# Substitutions in a nanobody designed against a CheX-like protein

The target was a chemotaxis phosphatase CheX-like domain-containing protein from Micrococcales.

Target sequence: MQLLSDDVAAIVQEVWSSMLGLDIEPIGETEGVTGQAIAGSVGVTGASDCLIALEMTVDTAKLVGATMFMMGLDEVSMGDVTDAVGELTNMIGGNIKSLLPEPSTLSLPVVAQGEPPTMKVIGGETILAQGFACGDGRVSVTVWNRQVK

Starting nanobody, numbered sequentially rather than by an antibody scheme: EVQLVESGGGVVQPGGSLRLSCAASGFTFSSYAMHWVRQAPGKGPEWVSSIFGLRGRTLYADSVKGRFTISRDNSKNTLYLQMNSLRPEDTALYYCARTGRGFIPLNGGELKADYSSQGTLVTVSS

All structures and binding effects described here were computed predictions, not measurements.

## R55Y/R57I

The predicted effect of R55Y/R57I was strongly negative relative to the starting design. Binder Arg55 had formed a salt bridge with target Asp83, while Arg57 had paired with target Asp80 and Asp83 and rested against Phe69. Neither tyrosine nor isoleucine carries a charge to match this acidic patch, which may explain why the candidate could not be placed reliably on the target.

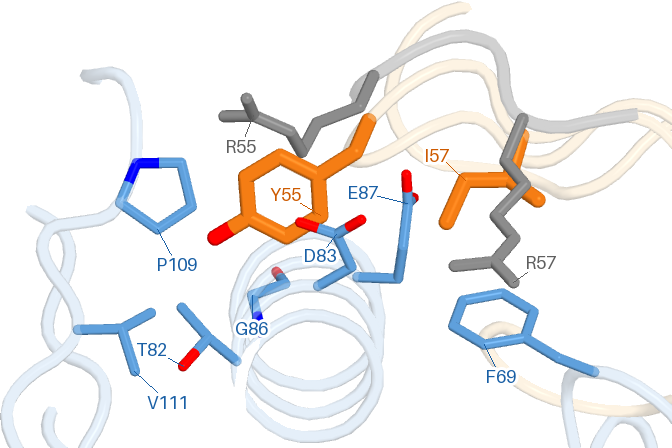
R55Y/R57I laid onto the earlier pose, with old side chains in gray, new ones in orange and target residues, including Phe69, Asp83 and Glu87, in blue. Here and below, any dashes link polar atoms that lie close in one sampled model; the description keeps to bonds found in a majority of the models.

## G53N/R57H

With G53N/R57H, predicted binding was much weaker than at the start. The backbone of binder Gly53 had hydrogen-bonded to target Glu87, but the new contacts were too uncertain to interpret. Histidine, shorter than arginine and mostly neutral, probably could not sustain the salt bridges at position 57, and asparagine may have added crowding.

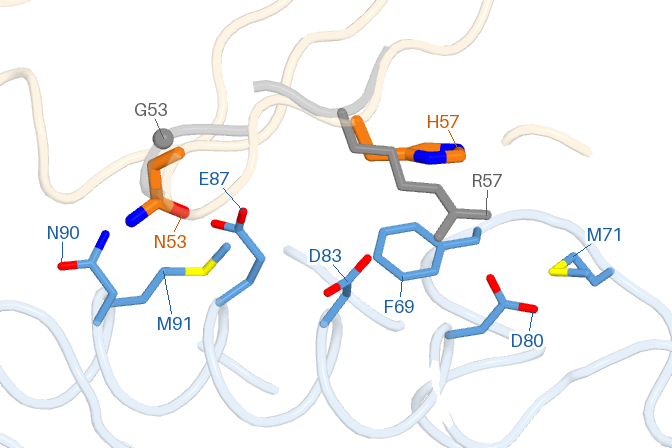
G53N/R57H superimposed on the earlier pose, near target Phe69, Asp80, Asp83 and Glu87.

## L59W/I104T

L59W/I104T weakened the starting design's predicted binding. Binder Leu59 had packed against target Phe69 and Met70, and binder Ile104 against Met70. No dependable pose emerged for the candidate. Tryptophan may have been too bulky for this hydrophobic surface, or threonine too small and polar.

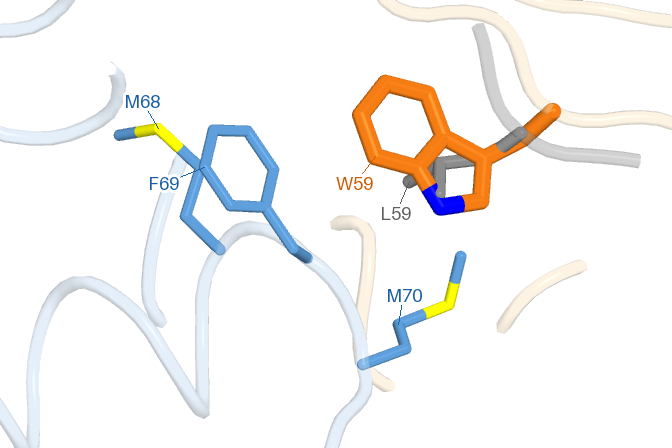
L59W beside target Met68, Phe69 and Met70.

## F52Y/L54Y

F52Y/L54Y had a positive predicted effect, and this candidate became the best design so far. Binder Tyr52 kept phenylalanine's packing against target Met19, Met68, Phe69, Glu87 and Met91, and added a hydrogen bond to the Met68 backbone. Binder Tyr54, like the leucine before it, lay against target Gly86, Glu87, Asn90 and Pro109, with its backbone bonded to Glu87. The added hydrogen bond was a plausible source of the gain, though the broader ring at 54 could also have helped.

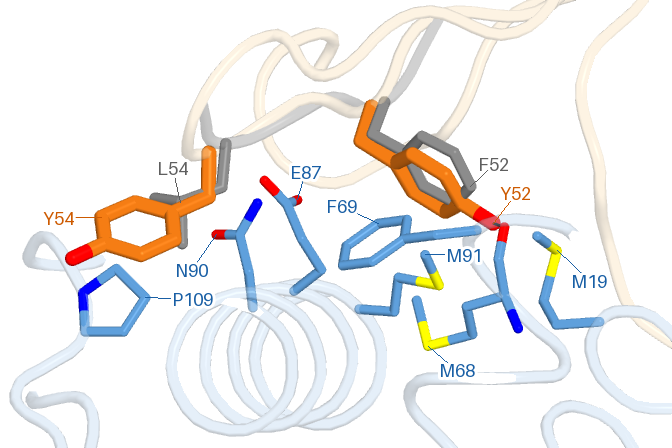
F52Y/L54Y among target residues including Met19, Met68, Glu87 and Pro109.

## T28D/R57N

Predicted binding became much weaker when T28D/R57N was added to that design. Binder Thr28 had hydrogen-bonded to target Lys97, whereas Asp28 found no lasting partner. Binder Asn57 only grazed target Met68 and Phe69, and the nanobody adopted a different pose. Losing the salt bridges at 57 may have removed an anchor, although the two substitutions were not separated.

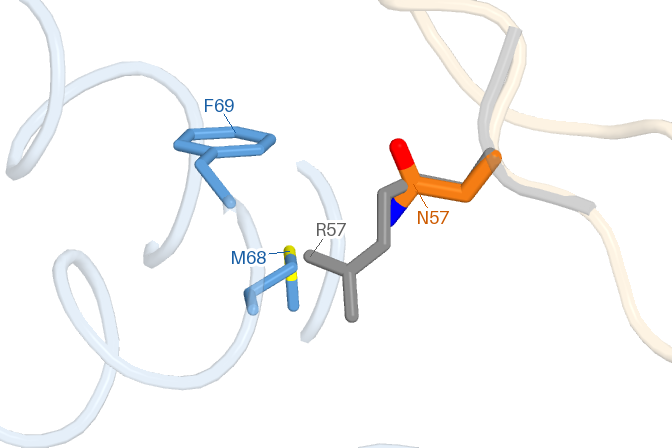
R57N near target Met68 and Phe69, with the old binder laid onto the new pose.

## R57P/N107I

For R57P/N107I, the predicted effect was negative. The nanobody again sat differently, with Pro57 against target Met19 and Met68. Binder Asn107 had only brushed target Met70, while Ile107 packed against target Ile11, Glu14 and Asn95. This new packing apparently did not make up for the lost charge pairing.

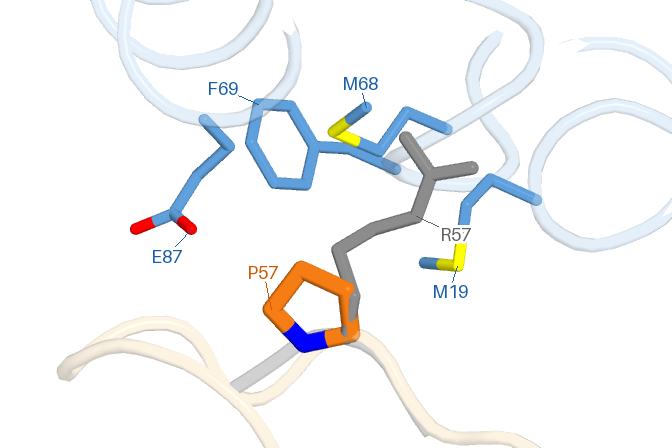
R57P near target Met19, Met68, Phe69 and Glu87, with the old binder overlaid on the new pose.

## Y52R

The single substitution Y52R made predicted binding far weaker. Binder Tyr52 had occupied a methionine-rich site and bonded to the backbone of target Met68; with arginine, the nanobody had no well-defined placement. A flexible, charged side chain was probably a poor replacement for a ring in these largely nonpolar surroundings, even with target Glu87 nearby.

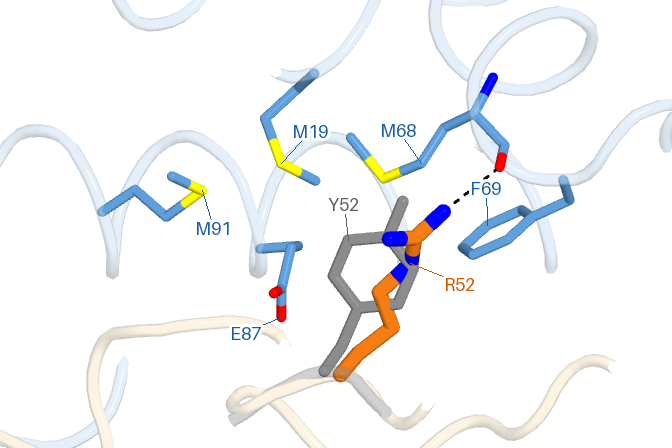
Y52R among target Met19, Met68, Phe69, Glu87 and Met91.

## R55K/L59Y

The R55K/L59Y candidate was predicted to bind more weakly than the best design so far. Binder Lys55 touched target Asp83 and kept the backbone hydrogen bond to Glu87, but lacked arginine's salt bridge despite sharing its charge. Binder Tyr59 retained contact with target Phe69 and lost Met70. Either loss may have outweighed the new packing of binder Ser31 on target Asn90 and binder Arg57 on target Asp83.

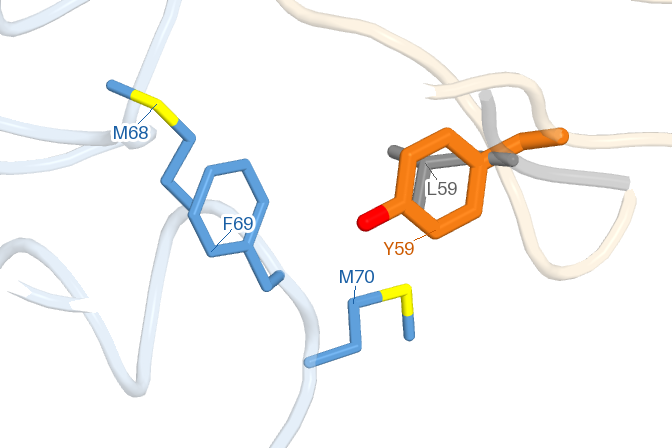
L59Y next to target Met68, Phe69 and Met70.

## G53A/R101L

G53A/R101L strengthened predicted binding, and both substitutions were carried forward. Binder Ala53 preserved the backbone hydrogen bond to target Glu87. Binder Arg101 had rested on target Glu14, whereas Leu101 made no persistent contact.

The pose shifted, bringing binder Tyr32, Tyr54 and Pro105 against target Met91, Asp83 and Met19, respectively. In exchange, binder Tyr52 and Tyr54 lost their respective packing on target Met91 and Asn90, and Arg55 lost its backbone bond to target Glu87. The substituted residues' own contacts did not explain the gain, which may have come from this resettling.

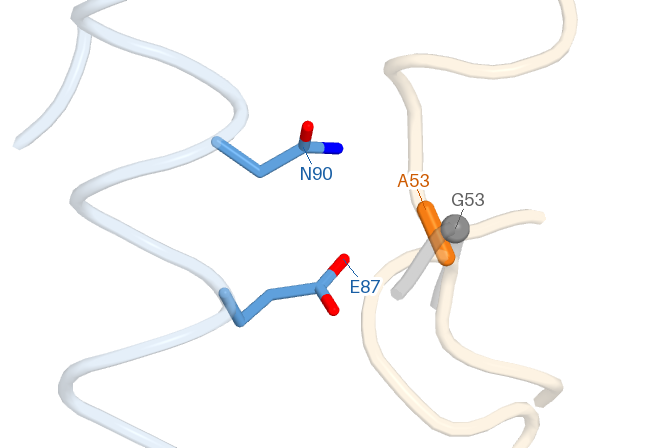
G53A beside target Glu87 and Asn90.

## R57E/F103L

Against the updated design, R57E/F103L had a strongly negative predicted effect. Binder Phe103 had barely reached target Ser18, whereas Arg57 had held salt bridges to target Asp80 and Asp83. The candidate's pose was unresolved, but repulsion between glutamate and those aspartates was a likely contributor.

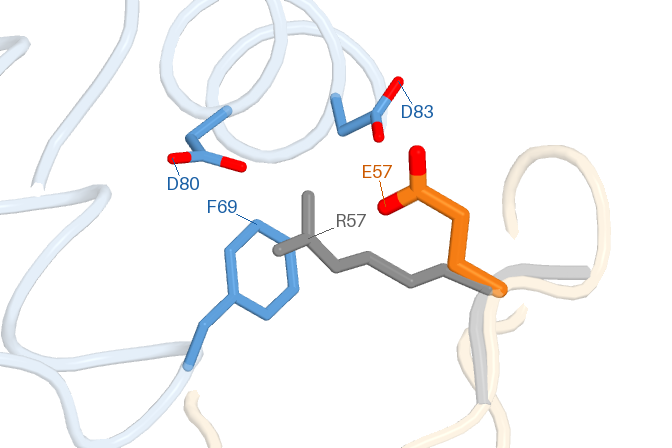
R57E laid onto the earlier pose, with target Phe69, Asp80 and Asp83.

## G100D/N107G

Predicted binding was weaker with G100D/N107G. Binder position 100 only skimmed target Ser18 before and after, and Gly107 lost asparagine's faint contact with target Thr67. Such small contact changes did not explain the result. Removing one glycine and introducing another may have altered the loop's preferred shape.

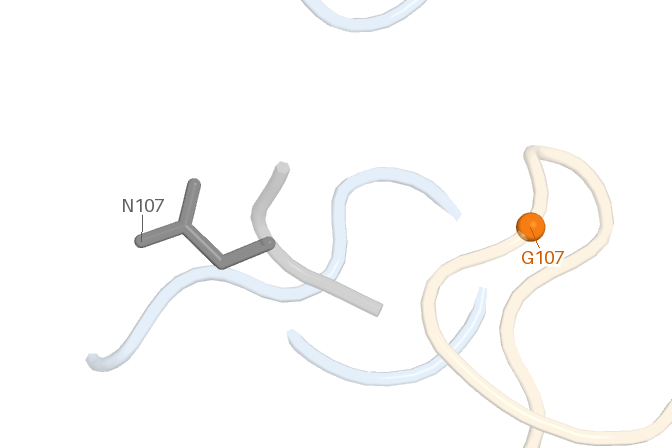
N107G with the old binder laid onto the new pose and no target residue close enough to draw.

## P105S

P105S was negative in its predicted effect. Binder Pro105 had packed against target Met19 and Leu20 and formed a backbone-to-backbone hydrogen bond with Gly21. Serine kept none of these, suggesting that the rigid, nonpolar ring both supplied packing and positioned the loop. A new backbone hydrogen bond from binder Ser31 to target Asn90 and packing of binder Tyr54 on target Val111 apparently did not compensate.

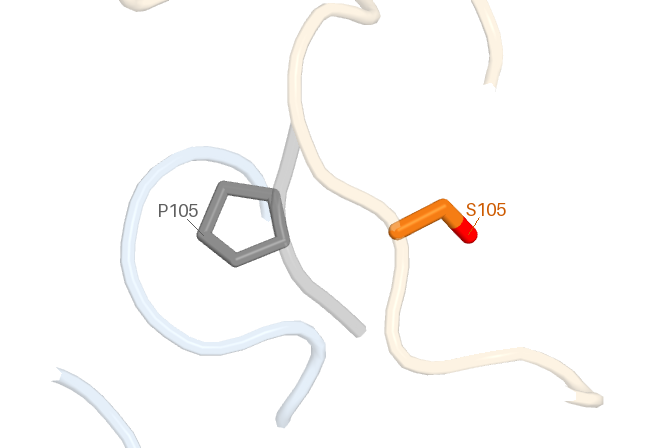
P105S with the old binder overlaid on the new pose and no target residue within drawing range.

## S31Y

S31Y gave stronger predicted binding and was retained in the best design so far. Binder Ser31 had made only glancing contact with target Asn90 and Met91, while Tyr31 packed against target Gly94 and Leu106. Glycine leaves room on a helix surface, and the aromatic ring plausibly used that space while reaching the nearby leucine. The gain came even though binder Pro105 lost its packing on target Leu20.

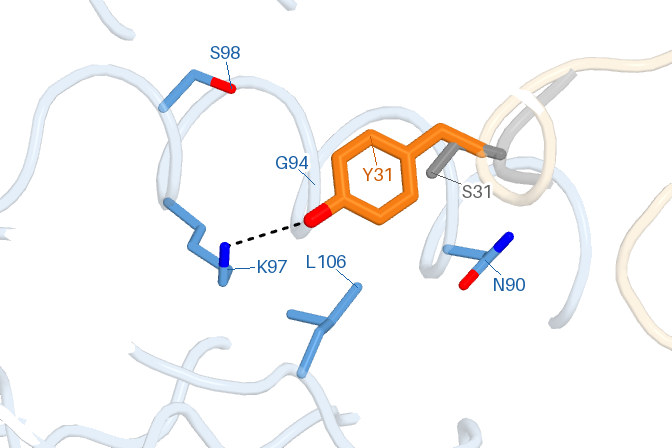
S31Y near target Asn90, Gly94, Lys97 and Leu106.

## Y52F/Y54R

Y52F/Y54R left predicted binding much weaker. Binder Phe52 kept the ring's packing but, lacking a hydroxyl, lost the hydrogen bond to the target Met68 backbone. Binder Arg54 replaced packing on target Asp83 with a salt bridge and retained the other contacts. The result fitted a role for the Tyr52 hydroxyl, the Tyr54 ring or both, and showed that an extra salt bridge did not guarantee improvement.

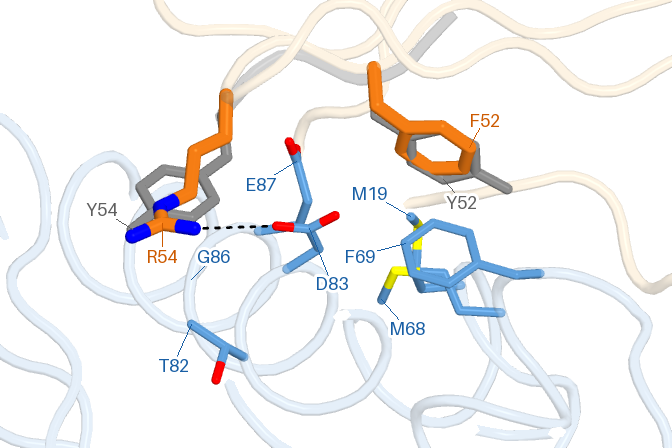
Y52F/Y54R among target residues including Met68, Phe69, Asp83 and Glu87.

## G100D

On its own, G100D had a large negative predicted effect. The marginal contact at binder position 100 moved from target Ser18 to Asn95 as the pose shifted. Binder Ser30 lost its backbone hydrogen bond to target Asn90, and binder Tyr31 and Tyr32 came away from target Gly94 and Met91. Meanwhile, Tyr31 gained a hydrogen bond to the target Leu106 backbone, and binder Tyr52 and Leu101 gained packing on target Met91 and Glu14. Both candidates containing Asp100 fared poorly, suggesting that glycine allowed a loop shape that suited the wider interface.

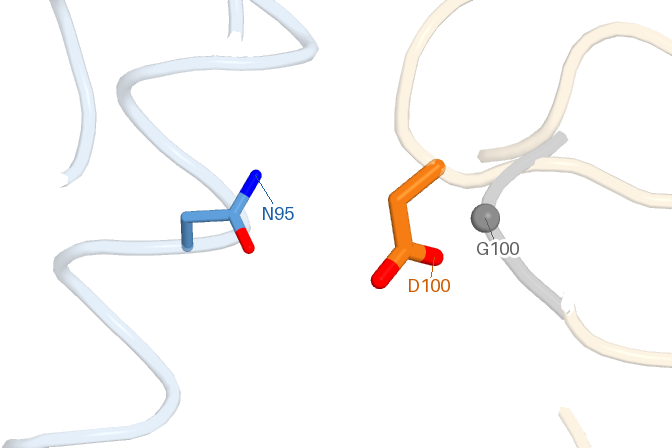
G100D beside target Asn95, with the old binder laid onto the new pose.

## The final design: S31Y/F52Y/G53A/L54Y/R101L

The best design overall combined F52Y/L54Y, G53A/R101L and S31Y. Its predicted binding was far stronger than that of the starting nanobody, and its interface was modelled with confidence.

Final sequence: EVQLVESGGGVVQPGGSLRLSCAASGFTFSYYAMHWVRQAPGKGPEWVSSIYAYRGRTLYADSVKGRFTISRDNSKNTLYLQMNSLRPEDTALYYCARTGLGFIPLNGGELKADYSSQGTLVTVSS

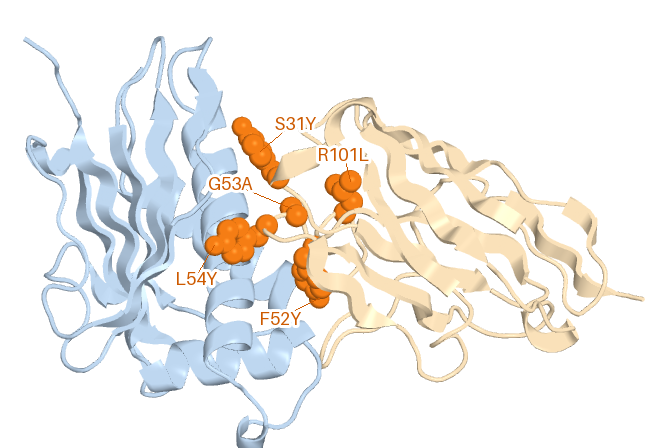
The final complex, with the target in pale blue, the binder in pale orange and side chains that differ from the start as orange spheres.

## What the predictions favored

The predictions favored tyrosine at three binder positions. Tyr52 packed among target Met19, Met68, Phe69 and Glu87 and bonded to the Met68 backbone. Tyr54 covered target Asp83, Gly86, Glu87 and Pro109, and Tyr31 reached target Gly94 and Leu106. Only S31Y improved the design as a lone substitution; the other tyrosines arrived together, as did Ala53 and Leu101.

Facing target Asp80 and Asp83, arginine was preferred at binder positions 55 and 57. Every candidate that replaced either had weaker predicted binding, although each carried a second substitution. Backbone hydrogen bonds from binder Ser30 to target Asn90, and from binder Ala53 and Tyr54 to target Glu87, accompanied these salt bridges, as did nonpolar packing of binder Trp47 and Leu59 on target Met70 and Phe69.

The predictions argued against arginine at binder position 52, aspartate at 100, serine in place of Pro105 and, less certainly, large aromatic residues at 59. Overall, they favored a binder that met the target's nonpolar surfaces with well-fitted side chains, paired its aspartates with arginines, and kept the glycine and proline that probably shaped the long binding loop.